# Design review: a three-helix minibinder on a nucleotidyltransferase family protein

The target is a nucleotidyltransferase family protein from Oxalobacteraceae, possibly one domain of it. The binder covers a mixed surface: a nonpolar patch on exposed strands and a neighbouring helix, a loop beside it, and a second helix rich in positive charge. Every structure and every ranking here comes out of computation; none has been measured, and whether any of these designs binds is unknown.

Target sequence: MRWLMNAPRTYIFGGLVRHIVNPTVHPTYSDIDLITVDIDLLDRLRDELGYVFRGVSRLGSSPQYFLAKSPRFTKTIQLIFMQSHAQVMLFINNAQYDIDRVAYGDQRFYFDPSIGGEDVIRRAINAKRATFIQGPRDMSLFSPNRRQIELRHRWKLIQKGFTIID

Starting binder sequence: KMSEDEYERRMNELLEKLAEAVKSGKGSKEEVEKLTEKMKQLFADFYGDDEEQMDFFDDFLYFFAKSAQ

Here is the predicted structure of the unmutated complex.
């Protein structure tokens, strides 16, 4: 955990960042969800932690996705490579629920300012209250399975003890 | 089993086609859906079909498409 929190130009999000915000209320997390703008991170994760990444690396300024496992650790890393901090904030601040709009990187937290920022999102995380911010994704861009994926996320939050506010 | 180089080549090709389809505005909804389903199948062939990882990958594809638009 400390290694990930000290990784330069790398952002923790998802269940792990909520655990970092309040480990008493959120004592567990599943996969390690990371975004990085540091191309050297993949080599460091391999060399220092034994994580072997497989994935796609080359589309100019486009985001890239990697999934890695290590024989030394039980947690899987899901990693997105992005070109800039601005891209990272766009990704994080596009989440459907307020409690998902948080990241930790470079020794600080980032909370979506457009929905009230740190105070609002921390209170929501601490209270296990997930307020829906954004409707179903634009189906004209995506497969008919998007609604099902969104319902699974909602269900997983409920199973984790969140109260959903629509 | 698909090699890492083959996965990378095929996925990059599909991502480029998706970006072009959404950027030009000429891609139909049906074309975008076919491309994303191909990419999800390619992902499953290479990484396996873990539901949570597939959902995460789909979120990535959605963001990728929005970024290209």
């Amino acid at each position: 955990m400390r290694w990930l929190m000290n990784a330069p130009r790398t952002y923790i999000f998802g269940g792990l960042v909520r655990h970092i915000v309040n480990p008493t209320v959120h004592p567990t997390y599943s996969d390690i969800d990371l975004i990085t703008v540091d191309i050297d991170l993949l080599d460091r994760l391999r060399d220092e932690l034994g994580y072997v990444f497989r994935g796609v690396s080359r589309l100019g300024s486009s985001p890239q996705y990697f999934l890695a496992k290590s024989p030394r650790f039980t947690k899987t890393i899901q990693l997105i490579f992005m070109q800039s901090h601005a891209q990272v904030m766009l990704f994080i601040n596009n989440a459907q629920y307020d409690i998902d709009r948080v990241a930790y990187g470079d020794q600080r937290f980032y909370f979506d300012p457009s929905i009230g920022g740190e105070d609002v999102i921390r209170r929501a995380i601490n209270a296990k209250r997930a307020t829906f911010i954004q409707g179903p994704r634009d189906m004209s861009l995506f497969s008919p399975n998007r609604r099902q994926i969104e319902l699974r996320h909602r269900w997983k939050l409920i199973q984790k003890g969140f109260t959903i506010i629509d | 089993k698909m090699s890492e180089d083959e996965y990378e080549r095929r996925m990059n090709e599909l991502l480029e086609k998706l970006a072009e389809a959404v950027k030009s505005g000429k891609g139909s909804k049906e074309e975008v859906e076919k491309l994303t389903e191909k990419m999800k199948q390619l992902f499953a062939d290479f990484y396996g079909d873990d539901e949570e990882q597939m959902d995460f990958f789909d979120d990535f594809l959605y963001f990728f498409a929005k970024s290209a638009q």

On the target, the strand residues Y65, L67, Q78, I80 and M82 form the middle of the site, with L90 and F91 on the adjacent helix. The loop from R54 to R58 lies along one side. The loop from M139 to S143 lies along another, leading into the helix that carries R146, R152 and K156.

The 69-residue binder has three helices. Helix 1 faces the target's R54–R58 loop, and helix 2 runs from the M139–S143 loop to Y65 and R54. Helix 3 supplies most of the contacts: aromatic residues toward the strands, acidic ones toward the target's arginines.

## Round 1: F56Y

This substitution adds a hydroxyl to a phenylalanine in the middle of helix 3. The variant is predicted to bind more weakly than the parent, which stays in place. The parent's F56 lies against target F13, D33, Y65, Q78 and I80; Y56 keeps only Y65 and Q78. Elsewhere, binder F63 loses target P63. A likely reason is that the added polar group sits less comfortably in this largely nonpolar spot.

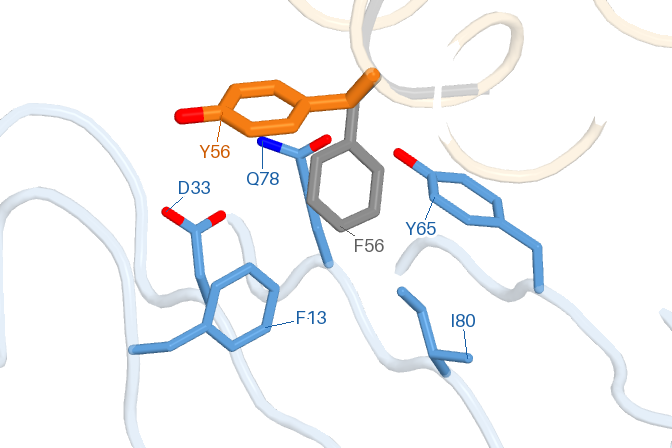
Close-up of F56Y, with the old side chain in gray, the new one in orange and target residues F13, D33, Y65, Q78 and I80 in blue. Here and below, any dashes link polar atoms that lie close in one sampled model; only those that persist from model to model count as bonds in the text.

## Round 2: F46K + E52Q

One change falls near the end of helix 2, the other near the start of helix 3. Together they are inferior by the score, and the parent is kept. Binder F46 rests on target R54, whereas K46 finds no lasting partner. E52 sits near target D31, an unfavourable pairing of negative charges; Q52 instead hydrogen-bonds to target S30. Binder Y47 also loses its hydrogen bond to the backbone of R54. Lysine and target R54 are both positive, which may outweigh the gain at position 52, though the two effects are not separated.

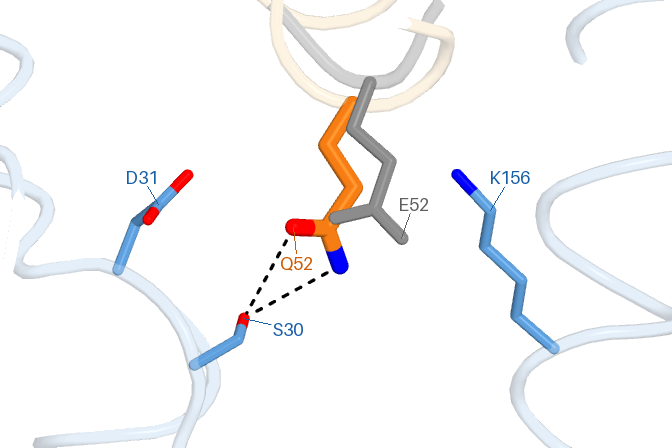
Close-up of E52Q beside target residues S30, D31 and K156.

## Round 3: Y7L + K29F + E52Y + D59Y

These four substitutions touch all three helices. The modelled interaction gets much weaker, and the parent is unchanged. In the parent, Y7 lies against target G55, K29 against S140, and D59 forms salt bridges with R137 and R146, while E52 sits near D31. The variant has no dependable modelled placement, so its new contacts cannot be read. Losing the negative charge of D59 opposite two arginines may contribute, but blame cannot be assigned within the group.

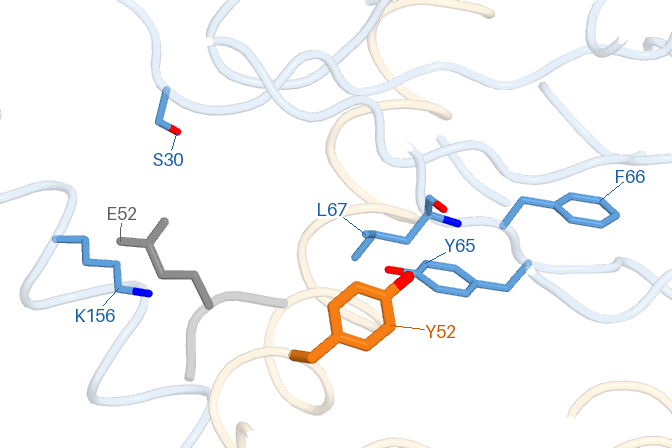
Close-up of E52Y, with the variant laid onto the earlier design's pose, near target residues S30, Y65, F66, L67 and K156.

## Round 4: E8V + F56M + F57Y + Q69D

Here one residue changes in helix 1, two in helix 3 and one at the C-terminus. By the score the result is far inferior to the parent, which carries on. The parent's E8 touches target V56 and hydrogen-bonds to S57; F56 covers the central strands, F57 meets Y65, and Q69 reaches L141. None of the replacements can be placed reliably. Valine cannot replace the hydrogen bond made by E8, one plausible cost among several that remain tangled together.

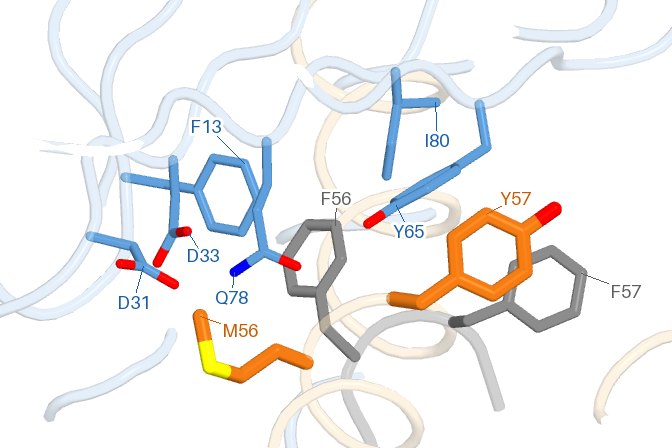
Close-up of F56M and F57Y, with the variant laid onto the earlier design's pose, near target residues F13, D31, D33, Y65, Q78 and I80.

## Round 5: D55N + F60M

Both substitutions are in helix 3. The pair is predicted to bind far more weakly, so the parent stays. D55 pairs with target R152 and touches I149, while F60 lies across P63, Q64, Y65 and I80. The variant yields no trustworthy placement. Asparagine is close to aspartate in size but lacks its charge, so a lost salt bridge may explain part of the drop. The share due to F60M is unknown.

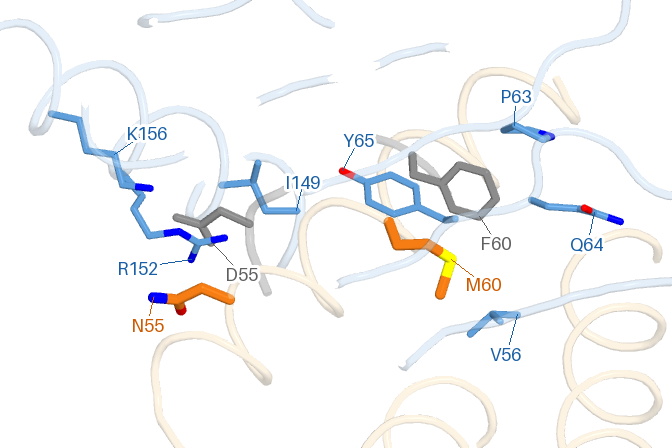
Close-up of D55N and F60M near target residues V56, P63, Q64, Y65, I149, R152 and K156.

## Round 6: E4M + T36F + F46Q + D55M

This set spans all three helices. The modelled interaction gets weaker and the parent is retained. M4 now rests on target R54, which E4 only grazed, and F36 moves from F142 to M139. Q46 loses the contact with R54. M55 sits against H153, giving up the salt bridge to R152 and the contact with I149. Binder E52 gains a salt bridge with K160, but Q53 lets go of L67. Methionine cannot answer the arginine's charge, which is one possible reason.

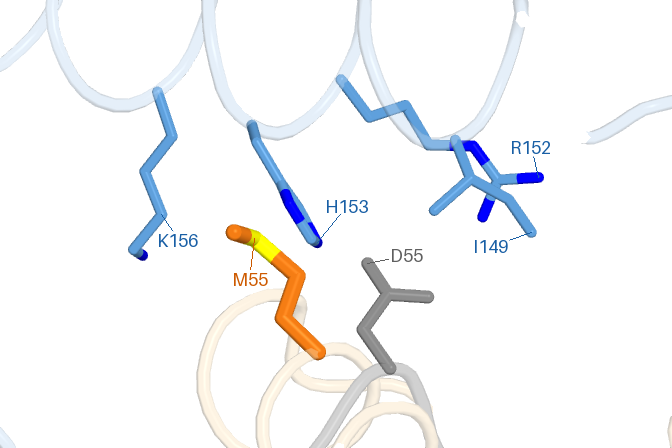
Close-up of D55M beside target residues I149, R152, H153 and K156.

## Round 7: E16A + F56Y

Tyrosine appears again at position 56, now with a change in helix 1 at a residue that has no steady target contact. The combination scores below the parent, which is not replaced. A16 is as detached as E16 was. Y56 keeps only target Q78 from the earlier set of five, and binder F63 again loses P63. New touches from E4 to G55 and from E8 to S57 do not make up for this. As in round 1, tyrosine's polarity seems a poor match here.

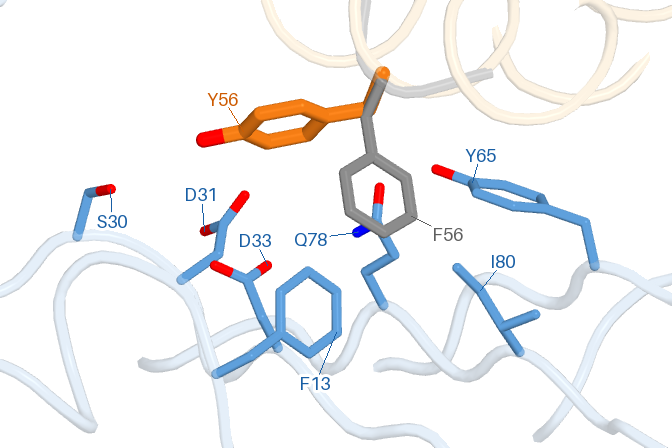
Close-up of F56Y near target residues F13, S30, D31, D33, Y65, Q78 and I80.

## Round 8: F43L + F46W + Y47F + F64I

Three neighbours in helix 2 and one residue in helix 3 change together. The predicted binding is about level with the parent's, and the parent is kept. L43 touches target R54 and L67 as well as Y65. W46 stays on R54. F47 loses the side-chain hydrogen bond to the backbone of R54, yet reaches F53, A68 and K69, and its own backbone hydrogen-bonds to K69. I64 keeps P63 but drops S62. All four replacements are nonpolar, which may be why the surface accepts them.

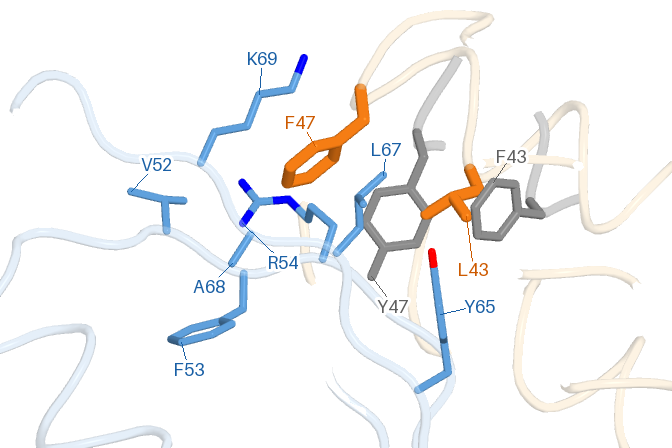
Close-up of F43L and Y47F near target residues V52, F53, R54, Y65, L67, A68 and K69.

## Round 9: F56T

A small polar residue replaces the central phenylalanine of helix 3. The score barely distinguishes this variant from the parent, which remains the reference. T56 touches only target Q78, adding a hydrogen bond there, while contacts with F13, D33, Y65 and I80 disappear. Binder D55 also loses I149, and D50 comes close to D31, negative beside negative. E8 and V32 gain small contacts with S57 and F142. The contact changes look mostly unfavourable, so they do not explain the even result.

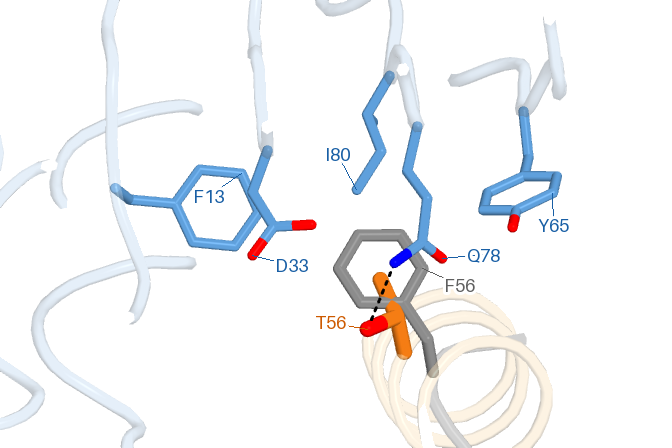
Close-up of F56T beside target residues F13, D33, Y65, Q78 and I80.

## Round 10: F63D

This single substitution puts an acid in the second half of helix 3. The variant is predicted to bind more weakly, leaving the parent as it was. F63 sits among target P63, M82, L90 and F91, an almost wholly nonpolar group. With D63 there is no reliable placement to inspect. A negative charge has no partner among those residues, and that mismatch is the likely cause.

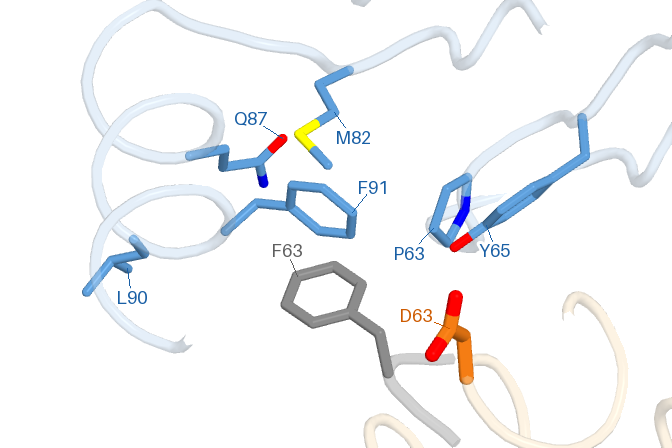
Close-up of F63D near target residues P63, Y65, M82, Q87, L90 and F91.

## Round 11: Y47F + F56R

One substitution removes a hydroxyl in helix 2; the other places a positive charge at the centre of helix 3. Together they are superior by the score and become the new parent. F47 stays on target R54 and L67 without the old hydrogen bond to the backbone of R54. R56 keeps F13 and Q78, loses Y65 and I80, and forms a salt bridge with D33. Binder Q53 gains a hydrogen bond to D31. The new charge pair plausibly helps, although the two edits are not tested apart.

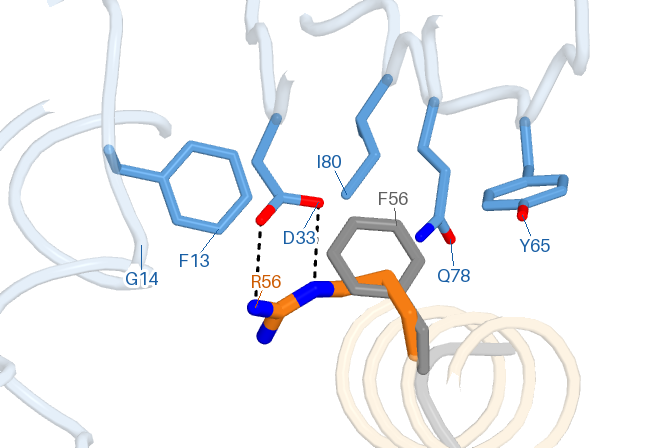
Close-up of F56R near target residues F13, G14, D33, Y65, Q78 and I80.

## Round 12: E4Q + E37W + R56H + F63Y

Against the updated parent, one change falls in each of helices 1 and 2, and two in helix 3. The modelled interaction is far weaker, and the parent stands. R56 had paired with target D33, F63 had filled the space by M82, Q87, L90 and F91, and E4 had touched R54; E37 was only marginally near N145. No new contact can be read with confidence. Histidine is a less dependable positive charge than arginine, which may matter, but the four edits cannot be disentangled.

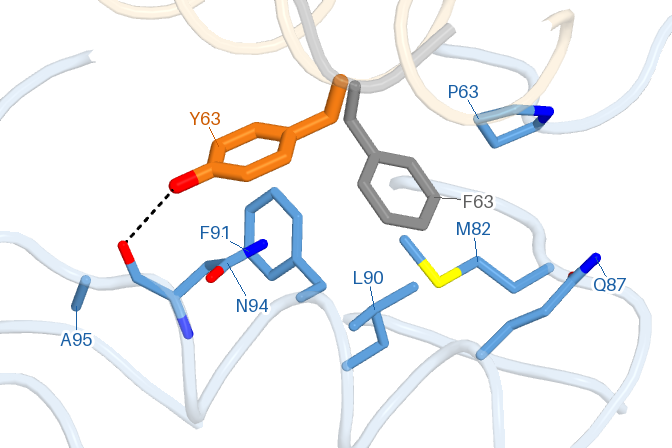
Close-up of F63Y near target residues P63, M82, Q87, L90, F91, N94 and A95.

## Round 13: K29P + V32I + E33D + E52D

Three substitutions cluster at the start of helix 2, and the fourth is in helix 3. The set is predicted to bind more tightly and is carried forward. P29 settles on target F142 and S143, and I32 moves from L141 to F142. D33 hydrogen-bonds to S143, including its backbone. D52 trades a hydrogen bond with S30 for a salt bridge with K156. Binder D59 exchanges R146 for R137 and also meets F91. The acid-to-lysine pairing at position 52 is a reasonable contributor, but credit belongs to the group.

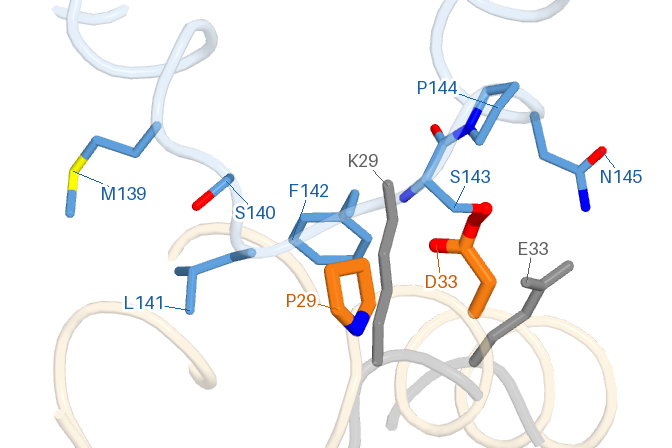
Close-up of K29P and E33D near target residues M139, S140, L141, F142, S143, P144 and N145.

## Round 14: E4M + F46N + F60Y + F63H

All four positions have already appeared, now with different residues at three of them. The outcome is inferior to the parent, which is kept. M4 rests on target R54, but N46 loses it. Y60 gains a hydrogen bond to the backbone of P63 and gives up I80. H63 retains F91 and picks up N94, losing P63, M82, Q87 and L90. Putting polar groups where nonpolar rings had been probably costs more than the one new hydrogen bond returns.

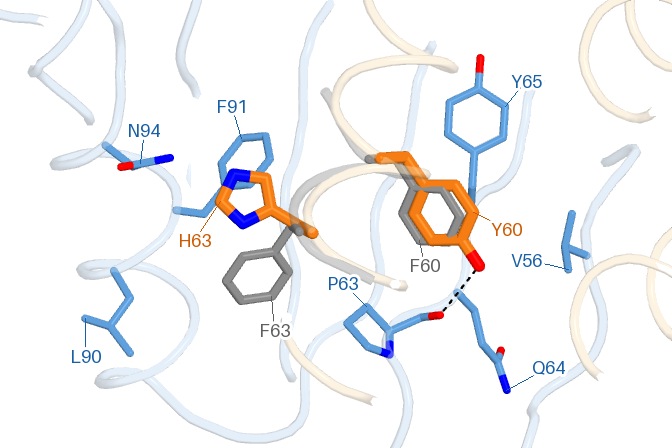
Close-up of F60Y and F63H near target residues V56, P63, Q64, Y65, L90, F91 and N94.

## Round 15: S67L

A single substitution near the end of helix 3 swaps a small polar residue for a larger nonpolar one. The modelled interaction gets stronger, and L67 joins the parent. S67 touches target P63; L67 touches both P63 and Q87. Binder F64 loses a contact with L59. Since nothing else changes, the gain belongs to this edit, probably through the larger nonpolar surface that leucine offers.

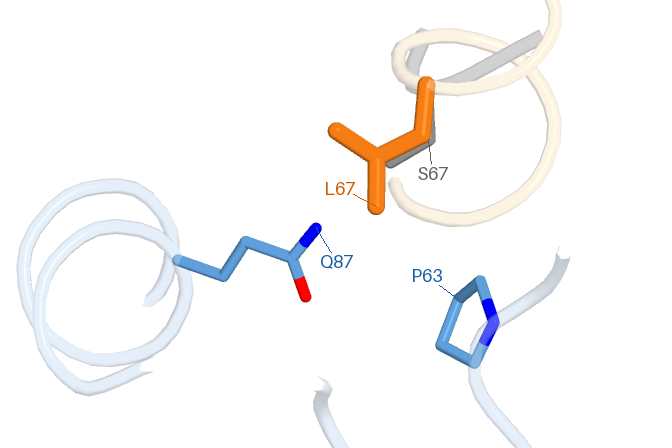
Close-up of S67L beside target residues P63 and Q87.

## Round 16: E4D + F57M + F63V + K66L

One substitution is in helix 1 and three are in helix 3. The combination is superior by the score and becomes the parent. D4 keeps the salt bridge with target R54 and adds G55. M57 still covers Y65. V63 holds on to L90 and F91 but releases P63, M82 and Q87, and L66 only skims N94 and L141. Binder E8 gains hydrogen bonds to S57, while Y62, F64 and L67 each lose a contact. Position 63 stays nonpolar, which suits its surroundings; no single edit can claim the improvement.

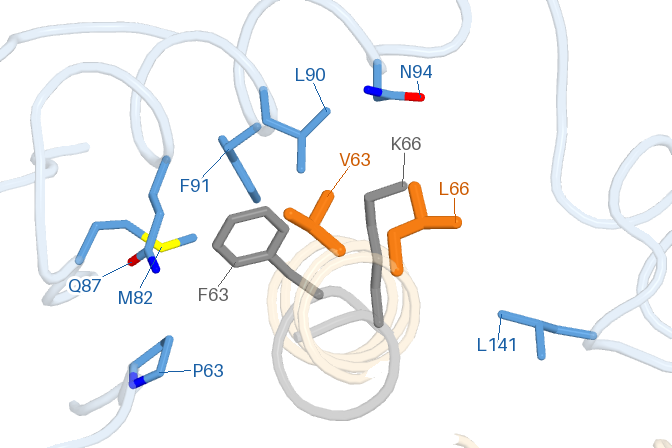
Close-up of F63V and K66L near target residues P63, M82, Q87, L90, F91, N94 and L141.

## Round 17: F60M + A65V

Two helix 3 residues change, both to other nonpolar side chains. The pair is predicted to bind far more weakly, and the parent is unchanged. M60 keeps target Y65 but loses P63, Q64 and I80, and V65 no longer meets F142. The binder shifts on the surface: P29 loses L141 and F142, D4 loses G55, and R56 finds D31. Methionine lacks the flat aromatic face of phenylalanine, a possible reason, though A65V may share the blame.

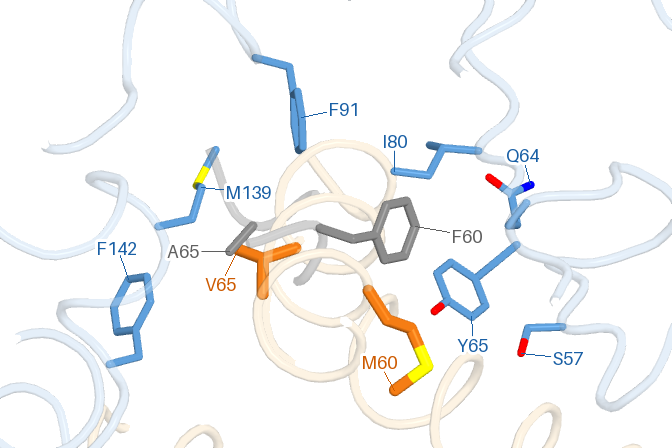
Close-up of F60M and A65V near target residues S57, Q64, Y65, I80, F91, M139 and F142.

## Round 18: V22A + F43L + F47Q + Q53I

This set covers helices 1, 2 and 3. By the score it falls far below the parent, which is retained. A22 loses target L141, L43 only brushes Y65, and Q47 drops R54. I53 keeps L67 but loses Q78, the hydrogen bond to D31 and the backbone hydrogen bond to Y65. In helix 1, D4 loses R54 and G55. An isoleucine side chain cannot hydrogen-bond to D31, which may be part of the cost.

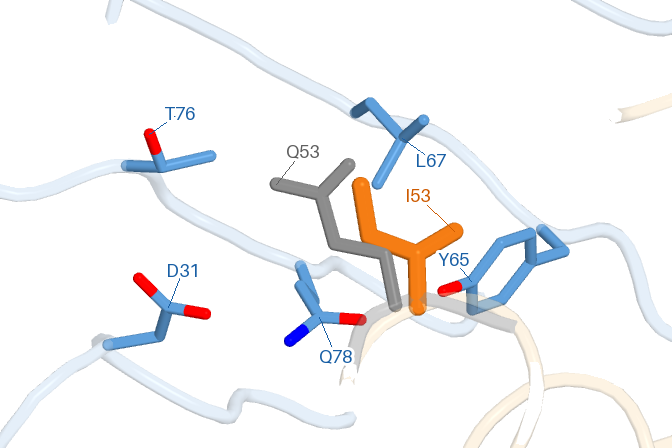
Close-up of Q53I near target residues D31, Y65, L67, T76 and Q78.

## The best design

The parent left standing is the design from round 16. It carries E4D, K29P, V32I, E33D, Y47F, E52D, F56R, F57M, F63V, K66L and S67L, and its predicted binding is far stronger than the starting design's.

Best binder sequence: KMSDDEYERRMNELLEKLAEAVKSGKGSPEEIDKLTEKMKQLFADFFGDDEDQMDRMDDFLYVFALLAQ

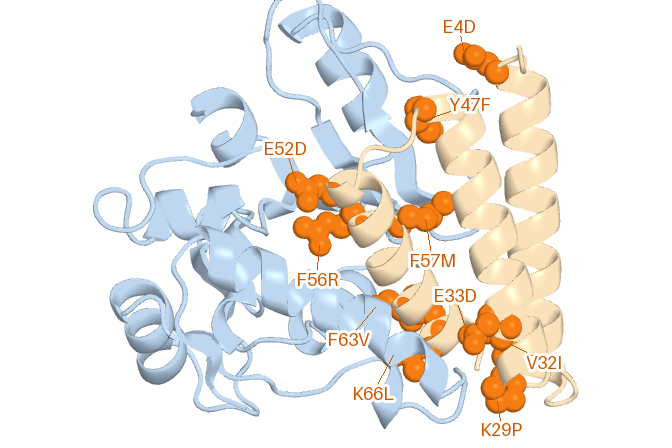
The whole final complex, with the target in pale blue, the binder in pale orange and the side chains that differ from the start as orange spheres.

## What this target wants from a binder

The predictions favor a helix 3 that is nonpolar toward the target's strands and acidic toward its positively charged helix. Position 63, facing target L90 and F91, needs a nonpolar side chain: phenylalanine and valine both appear in leading designs, while aspartate alone weakens the prediction. Position 60 is best left as phenylalanine, since every round that replaces it loses, though never as a lone change. Leucine at 67 is the clearest single gain.

Position 56 is subtler. Arginine can pair with target D33 and belongs to a winning pair, threonine breaks even, and tyrosine does worse in both of its rounds. Nearby, Q53 is worth keeping for its bonds to D31 and Y65.

For the target's R146, R152 and K156, the predictions favor acids at 52, 55 and 58. Both rounds that neutralize D55 lose, and aspartate at 52 arrives with a winning group; position 58 was never varied. On helix 1, an acid at position 4 suits R54, and E8 serves S57.

On helix 2, an aromatic residue at 46 looks safest: lysine, glutamine and asparagine all sit in losing rounds, while tryptophan holds even. Phenylalanine at 47 is well tolerated. Proline, isoleucine and aspartate at 29, 32 and 33 suit the M139–S143 loop as a set, with their separate shares unknown.

The things to avoid are charge in the pocket around L90 and F91, loss of the acids facing the basic helix, and more negative charge near target D31, where binder D50 already sits uncomfortably close.